Scientist: The target is a response regulator from Cyanophyceae, possibly a single domain of it: MVTPPTLQGLRVLVVDDDHDSCELMSLVLESHAAEVKTAFSVRHALEVMKQFKPDVLVSDIAMPGEDGYSLIGKVRTLRRKSIPAVAVTAVMEEGGSRDALIAGFDRCLAKPLDLDDFVAVISNLVEYHSNSN

The starting nanobody, numbered sequentially rather than by an antibody scheme, is: EVQLQASGGGLVQPGGSLRLSCAASGITLRNYFMSWYRQAPGKQREVVATIGSLGYIFYQDSVEGRFTISRDMAKNTVYLQMNSLKPEDTAVYFCNALNKRSVDGRYWGQGTQVTVSS

Computed backbone of the complex, before any changes:
Amino acid sequence: MVTPPTLQGLRVLVVDDDHDSCELMSLVLESHAAEVKTAFSVRHALEVMKQFKPDVLVSDIAMPGEDGYSLIGKVRTLRRKSIPAVAVTAVMEEGGSRDALIAGFDRCLAKPLDLDDFVAVISNLVEYHSNSN
Amino acid sequence: EVQLQASGGGLVQPGGSLRLSCAASGITLRNYFMSWYRQAPGKQREVVATIGSLGYIFYQDSVEGRFTISRDMAKNTVYLQMNSLKPEDTAVYFCNALNKRSVDGRYWGQGTQVTVSS
């Protein structure tokens, strides 16, 4: 059974108002040959999506103004095909993971992010999405 | 201070082999994603191979089967064994370290030139 996490050629949109978080996620994804764009707000993310057409969405929940819940809601309304989406959130209270899944994210990861886990989650999610469609 | 010392480049004929080394100081390889990148003249820098902190290995499609990334924890060194070299492998090769947990950032070694020509 061949199960390498292949992110080569995968288009990932990373949305987080924290520039360091965007940079960290971008760097690890790029080290696996993914194509990455970043956005620092929901409005910016929606603009990027018009041309970039991501295969995977990664979004922080807690962002000023519109949050990650607003983003995923809009994405699910605007896109007929469901793209895999991962929420990233600070681990401060219980229930955040459940709320993210209810809102439309496929997975939820806690900050501070473990990059090994992050790569594994993205790879597994893309593989699952391909097999389901 | 963190230093990544890349070496082992050179001129080689097509079909030949080279082994690159990246000796690290100031970090422990266990805590880092270690990568080799390359940049050909007029091209953007691209990742060639990555070994994650847990040992999982990624190769760019164009080098898979020809290149092997490895590490020696005792020597705190990452290697790239390059076999069956082609002219399109000609580039400056850089090693890179990325912390597995944090925004502590990223470290680059100096480049080492690899030239594959007849």
């Amino acid at each position: 059974m061949v199960t390498p996490p292949t992110l080569q050629g995968l288009r990932v949109l990373v949305v987080d108002d924290d520039h360091d978080s965007c940079e960290l996620m971008s760097l690890v994804l790029e080290s696996h040959a993914a194509e990455v764009k970043t956005a620092f707000s929901v409005r910016h993310a929606l603009e990027v999506m018009k041309q970039f057409k991501p295969d995977v969405l990664v979004s922080d929940i807690a962002m000023p103004g519109e949050d990650g819940y607003s983003l995923i809601g809009k994405v699910r309304t605007l896109r007929r095909k469901s793209i895999p989406a991962v929420a990233v959130t600070a681990v401060m209270e219980e229930g955040g993971s459940r709320d993210a899944l209810i809102a439309g994210f496929d997975r939820c990861l806690a900050k501070p992010l473990d990059l090994d886990d992050f790569v594994a989650v993205i790879s597994n999610l893309v593989e699952y999405h391909s097999n389901s469609n | 201070e963190v230093q990544l010392q890349a070496s082992g480049g050179g001129l080689v004929q097509p079909g030949g082999s080279l082994r690159l080394s990246c000796a690290a100081s100031g970090i422990t390889l266990r805590n880092y994603f270690m990568s080799w990148y390359r940049q050909a003249p007029g091209k953007q820098r691209e990742v060639v191979a990555t070994i994650g902190s847990l040992g999982y290995i990624f190769y760019q499609d164009s080098v898979e089967g020809r290149f092997t990334i490895s590490r020696d924890m005792a020597k705190n060194t990452v290697y790239l064994q390059m076999n069956s070299l082609k002219p399109e492998d000609t580039a400056v090769y850089f090693c890179n370290a990325l912390n597995k947990r944090s925004v502590d950032g990223r470290y680059w070694g100096q480049g080492t030139q690899v030239t594959v020509s007849s």

Colleague: All the structures and binding outcomes here are computer predictions, not measurements.

Scientist: What does Leu98→Tyr do in the binder's CDR3?

Colleague: It is computed to be strongly unfavorable. Leu98 rests against a hydrophobic patch formed by the target's Leu27, Val28 and Leu115. With tyrosine, no reliable binding arrangement emerges, perhaps because the patch cannot accommodate a rigid ring with a polar tip.

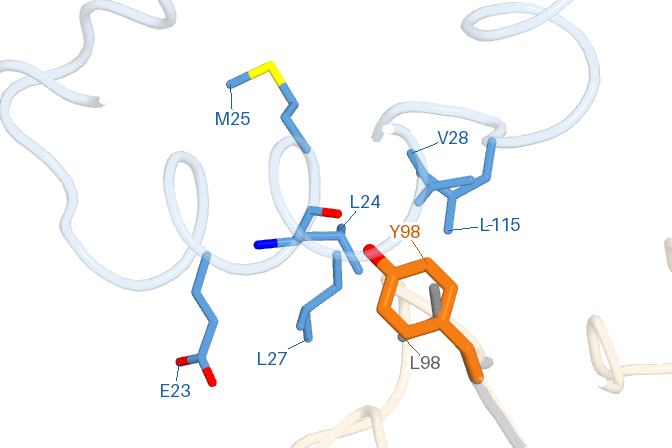
Leu98→Tyr is overlaid on the earlier pose, with the old side chain gray, the new one orange, and target residues including Leu27, Val28 and Leu115 blue. Throughout, dashed lines are the polar contacts of just the one model drawn; only those that persist from model to model count as bonds in the text.

Scientist: And Ser53→Asn, in CDR2?

Colleague: That mutation is computed to be highly unfavorable. Ser53 hydrogen-bonds to the target's Asp116. Asparagine can also donate a hydrogen bond, but the variant's placement is uncertain, so serine's shorter reach may matter.

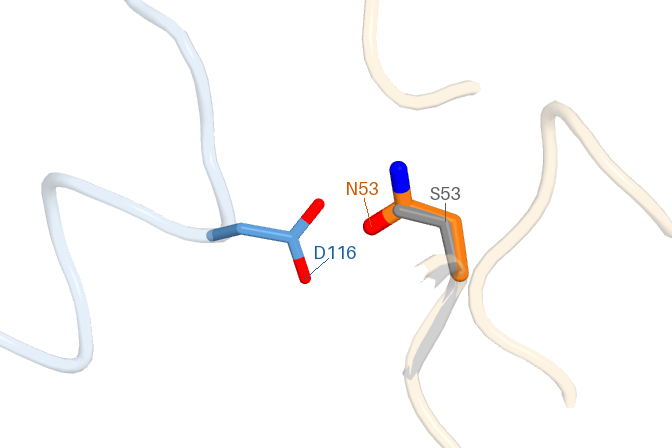
Ser53→Asn is superimposed on the earlier pose beside target Asp116.

Scientist: How about Leu98→Trp?

Colleague: Tryptophan is computed to be very unfavorable. Leucine's fit against target Leu27, Val28 and Leu115 gives way to a poorly defined complex. Tryptophan is largely hydrophobic, which suggests a problem of size or shape.

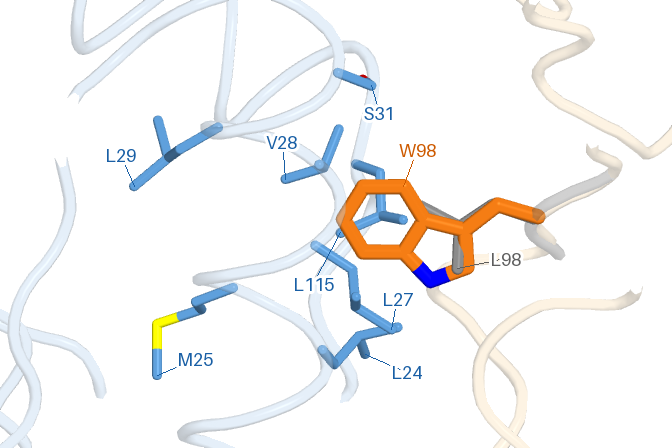
Leu98→Trp is laid onto the earlier pose near target Leu24, Leu27, Val28 and Leu115.

Scientist: What happens with Gly105→Asp in CDR3?

Colleague: The effect is computed to be sharply unfavorable. Gly105 has no consistent contact with the target, and the variant has no dependable pose, so contacts don't explain this. The loop might need glycine's backbone freedom.

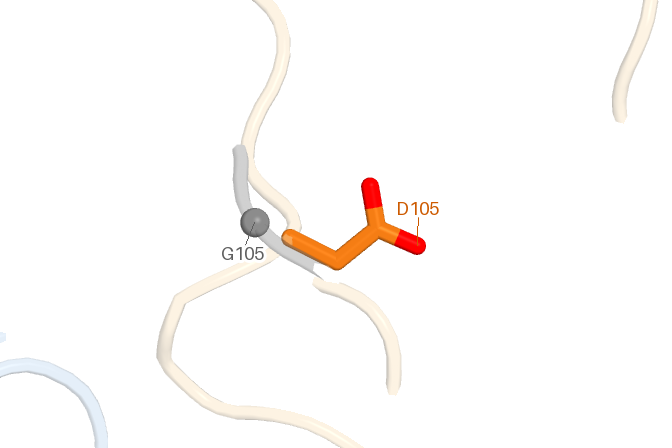
Gly105→Asp is overlaid on the earlier pose, with no target residue near enough to draw.

Scientist: What about Phe33→Lys in CDR1?

Colleague: It is computed to be heavily unfavorable. Phe33 lies against the target's Val28, His32, Leu115 and Asp116, bridging two helices. The lysine variant cannot be placed reliably, plausibly because a flexible, charged chain replaces a broad nonpolar surface.

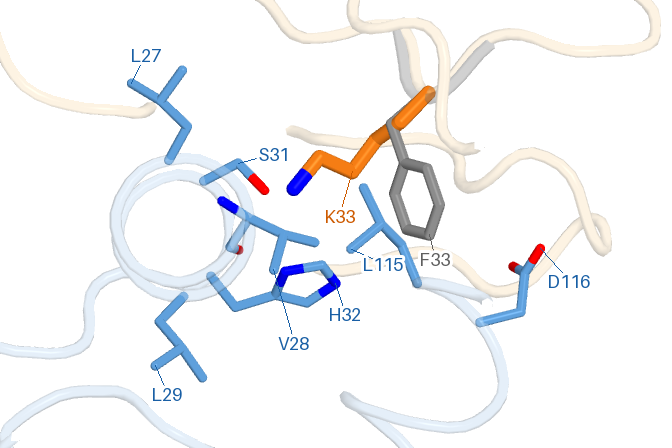
Phe33→Lys is set on the earlier pose among target residues including Val28, His32, Leu115 and Asp116.

Scientist: And Arg101→Tyr, in CDR3?

Colleague: This variant is computed to be favorable and becomes the current lead. Arginine forms a salt bridge with the target's Asp114, whereas tyrosine packs against that residue. The binder's framework Tyr37 also gains contacts with target Glu30 and Ser31, including a hydrogen bond to the Ser31 backbone. The benefit could come from either region.

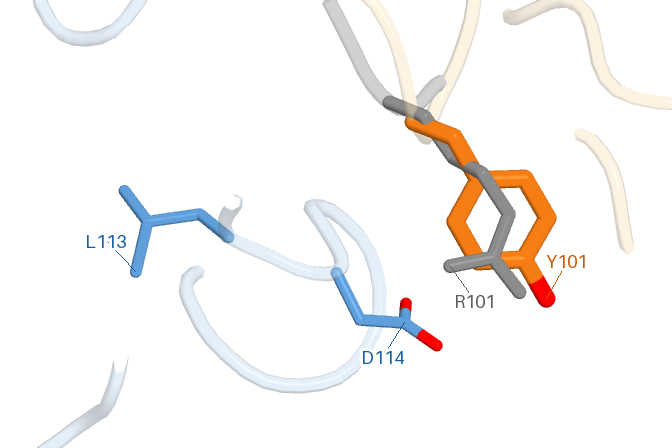
Arg101→Tyr is shown with target Leu113 and Asp114.

Scientist: With Tyr101 in place, how does Leu98→Tyr fare?

Colleague: Against the current lead, it is computed to be strongly unfavorable. Leu98 now touches target Leu24 as well as Leu27, Val28 and Leu115, and tyrosine again leaves the complex unresolved. The patch seems to prefer the smaller aliphatic side chain in both backgrounds.

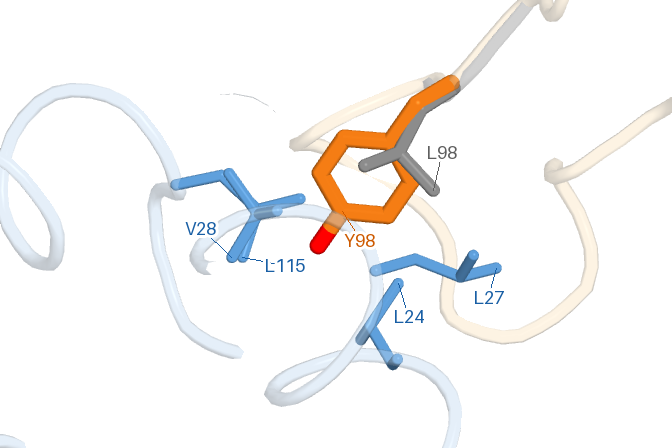
Leu98→Tyr is superimposed on the earlier pose with target Leu24, Leu27, Val28 and Leu115.

Scientist: What of Lys100→Phe, in the same loop?

Colleague: Phenylalanine there is computed to be highly unfavorable. Lys100 forms salt bridges with the target's Asp114 and Asp116, plus a backbone-to-backbone hydrogen bond with Leu115. The variant has no trustworthy pose. Its backbone could in principle keep that bond, so losing the positive charge is a likelier cause.

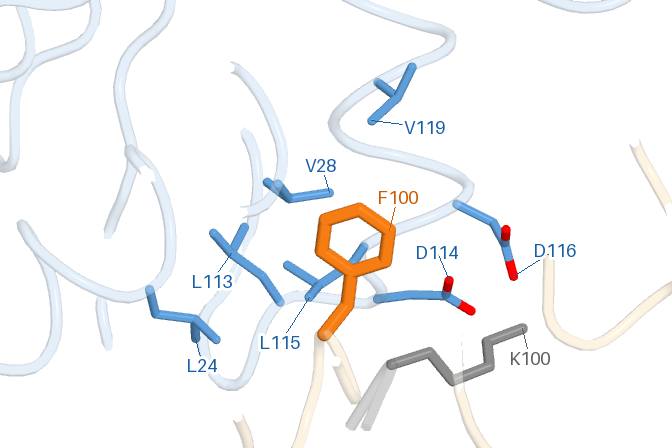
Lys100→Phe is overlaid on the earlier pose near target Asp114, Leu115 and Asp116.

Scientist: And Leu54→Asn in CDR2?

Colleague: That is computed to be very unfavorable. Leu54 leans against the target's Asp116, while asparagine yields no clear binding mode. Nonpolar packing may be useful even beside a charged residue.

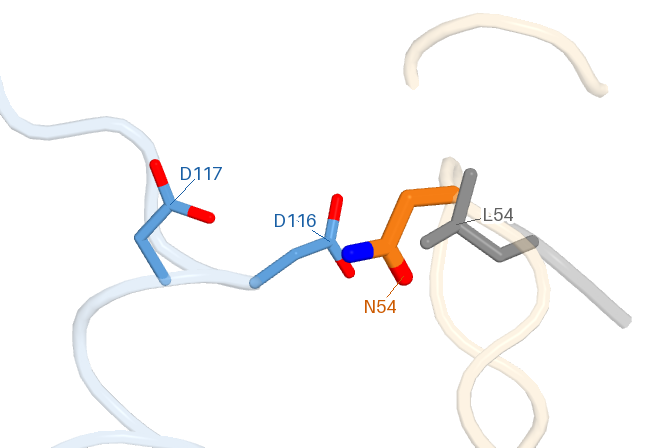
Leu54→Asn appears beside target Asp116 and Asp117.

Scientist: What does Arg106→His do in CDR3?

Colleague: It is computed to be strongly favorable, so the current lead now carries Arg101→Tyr + Arg106→His. In the previous lead, Arg106 forms salt bridges with target Asp20 and Glu23 and lies along Glu23, Leu24 and Leu27. Histidine keeps only the Leu27 contact.

Elsewhere, binder Val103 gains packing with target Glu23, and binder Thr50 with target Ser31. The binder's Tyr37 and Arg45 lose their contacts with target Glu30, and Tyr37 loses its hydrogen bond to Ser31. These exchanges don't readily explain so large a gain, though a compact residue may let its neighbors settle better against the helix.

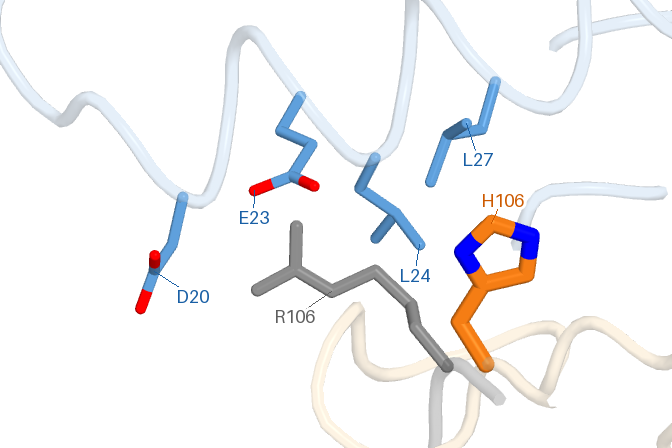
Arg106→His is shown with target Asp20, Glu23, Leu24 and Leu27.

Scientist: How does Phe58→Thr in CDR2 compare?

Colleague: By a wide margin, it is computed to be unfavorable. Phe58 covers the target's His32 and Ala33, but threonine reaches only His32. In the binder's framework, Val47 loses target Ala33 and Asp61 loses its packing and hydrogen bond with target Gln8, although Tyr37 picks up target Leu27. The ring probably helps seat this edge of the interface.

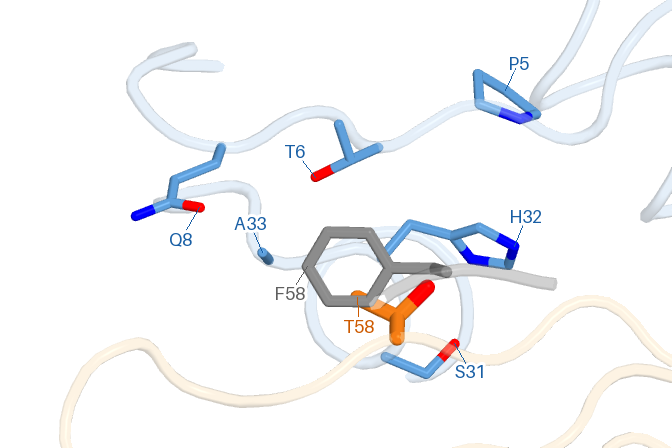
Phe58→Thr is drawn with target residues including Gln8, His32 and Ala33.

Scientist: And nearby, Tyr56→Leu?

Colleague: The mutation is computed to be about neutral, and the current lead keeps Tyr56. Both side chains rest on Pro4 in a target loop, so leucine apparently supplies enough nonpolar surface without a ring or hydroxyl.

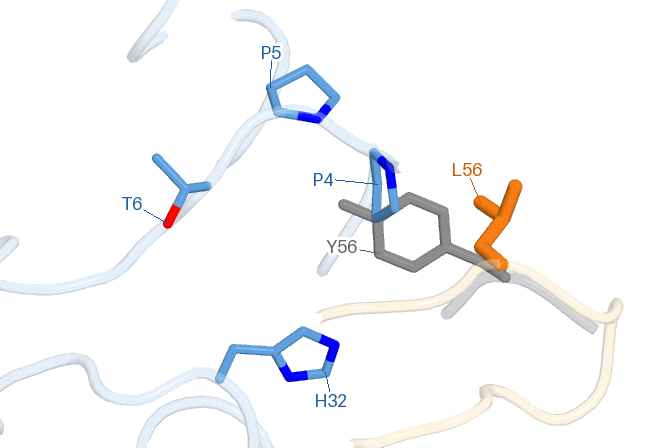
Tyr56→Leu appears with target Pro4, Pro5, Thr6 and His32.

Scientist: What about His106→Trp?

Colleague: This one is computed to be sharply unfavorable. Histidine touches only target Leu27, while tryptophan also spreads over Glu23 and Leu24. On the binder, Tyr37 regains its hydrogen bond, Arg45 regains its salt bridge, and Ser102 meets target Leu24. However, binder Tyr101 loses target Asp114, and binder Val103 loses target Asp20 and Glu23. The larger ring may win its contacts by displacing other parts of CDR3.

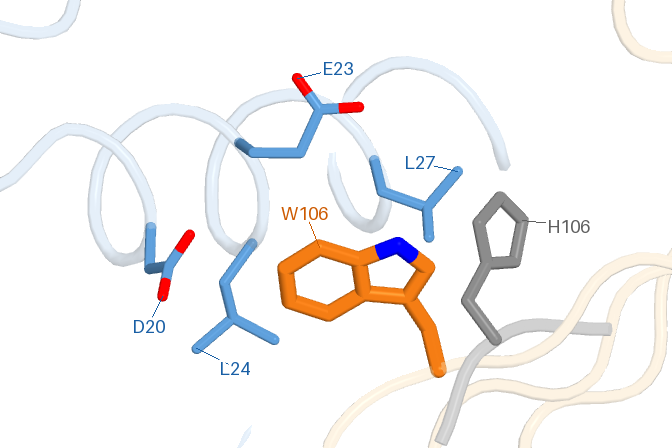
His106→Trp is drawn beside target Asp20, Glu23, Leu24 and Leu27.

Scientist: How does Tyr56→His turn out?

Colleague: Histidine here is computed to be heavily unfavorable. Tyrosine's packing against target Pro4 gives way to an uncertain complex. Since leucine is tolerated, hydrophobicity seems to matter more than aromaticity, and histidine may be too polar.

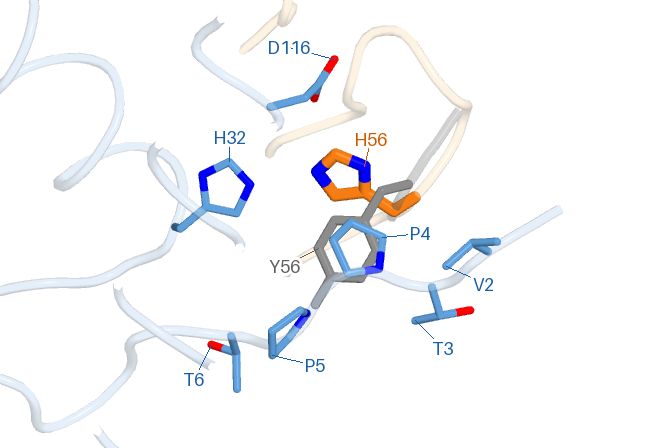
Tyr56→His is shown with target residues including Pro4, Pro5 and His32.

Scientist: And Ser102→Leu in CDR3?

Colleague: It is computed to be highly unfavorable. Ser102 only grazes the target's Leu24, yet with leucine the binder finds no convincing position. That faint contact explains little, though extra bulk could disturb the loop's shape.

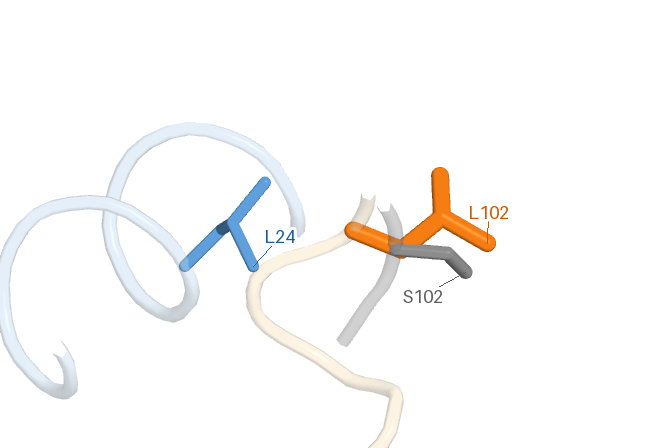
Ser102→Leu is laid onto the earlier pose next to target Leu24.

Scientist: What comes of Phe33→Pro?

Colleague: Proline is computed to be very unfavorable. Phenylalanine spans target Val28, His32, Leu115 and Asp116, whereas this variant has no well-defined pose. Proline may distort CDR1, but the similar result with lysine points to loss of the aromatic ring as a shared cause.

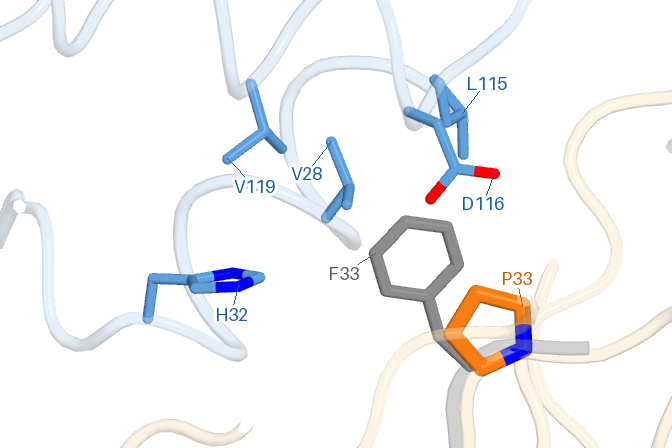
Phe33→Pro is overlaid on the earlier pose with target Val28, His32, Leu115, Asp116 and Val119.

Scientist: And Tyr101→Glu?

Colleague: The change is computed to be strongly unfavorable. Tyrosine packs against target Asp114, while glutamate merely brushes Pro112 and Leu113. Binder Val103 also loses target Asp20, Glu23 and Leu24. New contacts from binder Ser102 to target Leu113 and Leu115, and a hydrogen bond from binder Tyr37 to target Ser31, don't compensate. Repulsion from Asp114 plausibly shifts the loop, though charge alone would not explain why tyrosine outperforms arginine.

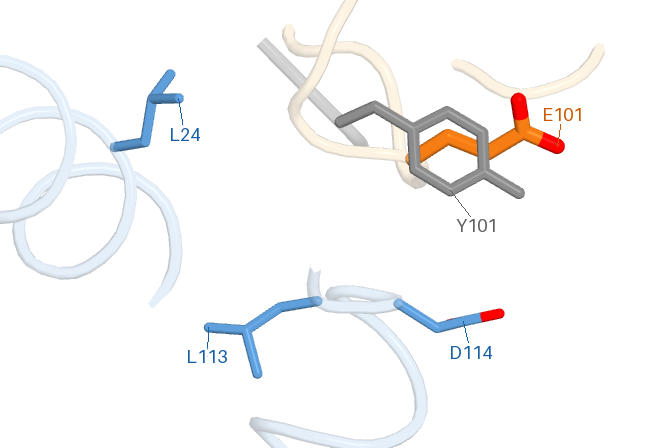
Tyr101→Glu appears with target Leu24, Leu113 and Asp114.

Scientist: Which design is best overall?

Colleague: Arg101→Tyr + Arg106→His, which is computed to be strongly favorable relative to the start and has a confidently predicted interface. Its sequence is: EVQLQASGGGLVQPGGSLRLSCAASGITLRNYFMSWYRQAPGKQREVVATIGSLGYIFYQDSVEGRFTISRDMAKNTVYLQMNSLKPEDTAVYFCNALNKYSVDGHYWGQGTQVTVSS

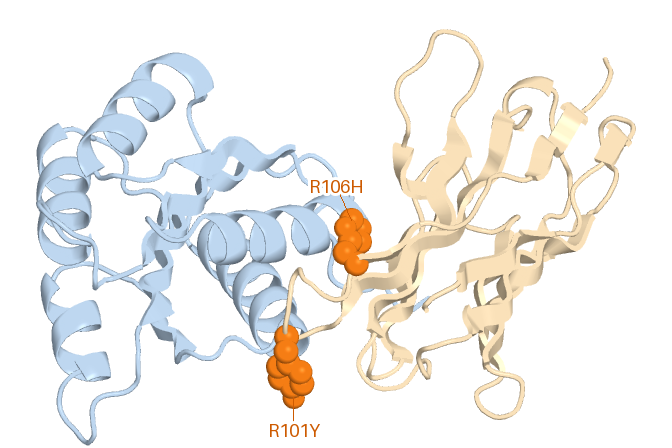
The whole final complex shows the target in pale blue and the binder in pale orange, with the Tyr101 and His106 side chains as orange spheres.

Scientist: So what does this target want from a binder?

Colleague: The predictions favor a closely fitted hydrophobic center, with the binder's aromatic Phe33 and aliphatic Leu98 covering the target's Val28 and Leu115. Around the target's acidic Asp114 and Asp116, they favor a positive Lys100, a small hydrogen-bonding Ser53, and packing from Leu54 and Tyr101. At the edges, they favor a compact His106 against target Leu27, the Phe58 ring over target His32 and Ala33, and either tyrosine or leucine at position 56 against target Pro4.

They argue against large rings at binder position 98, tryptophan at 106, glutamate at 101, and the more polar replacements tried at 33, 54, 56 and 58. Ser102 and Gly105 look best kept small despite having little or no contact with the target. Extra contacts and salt bridges do not by themselves improve predicted binding, which seems to depend on how the whole CDR3 loop fits.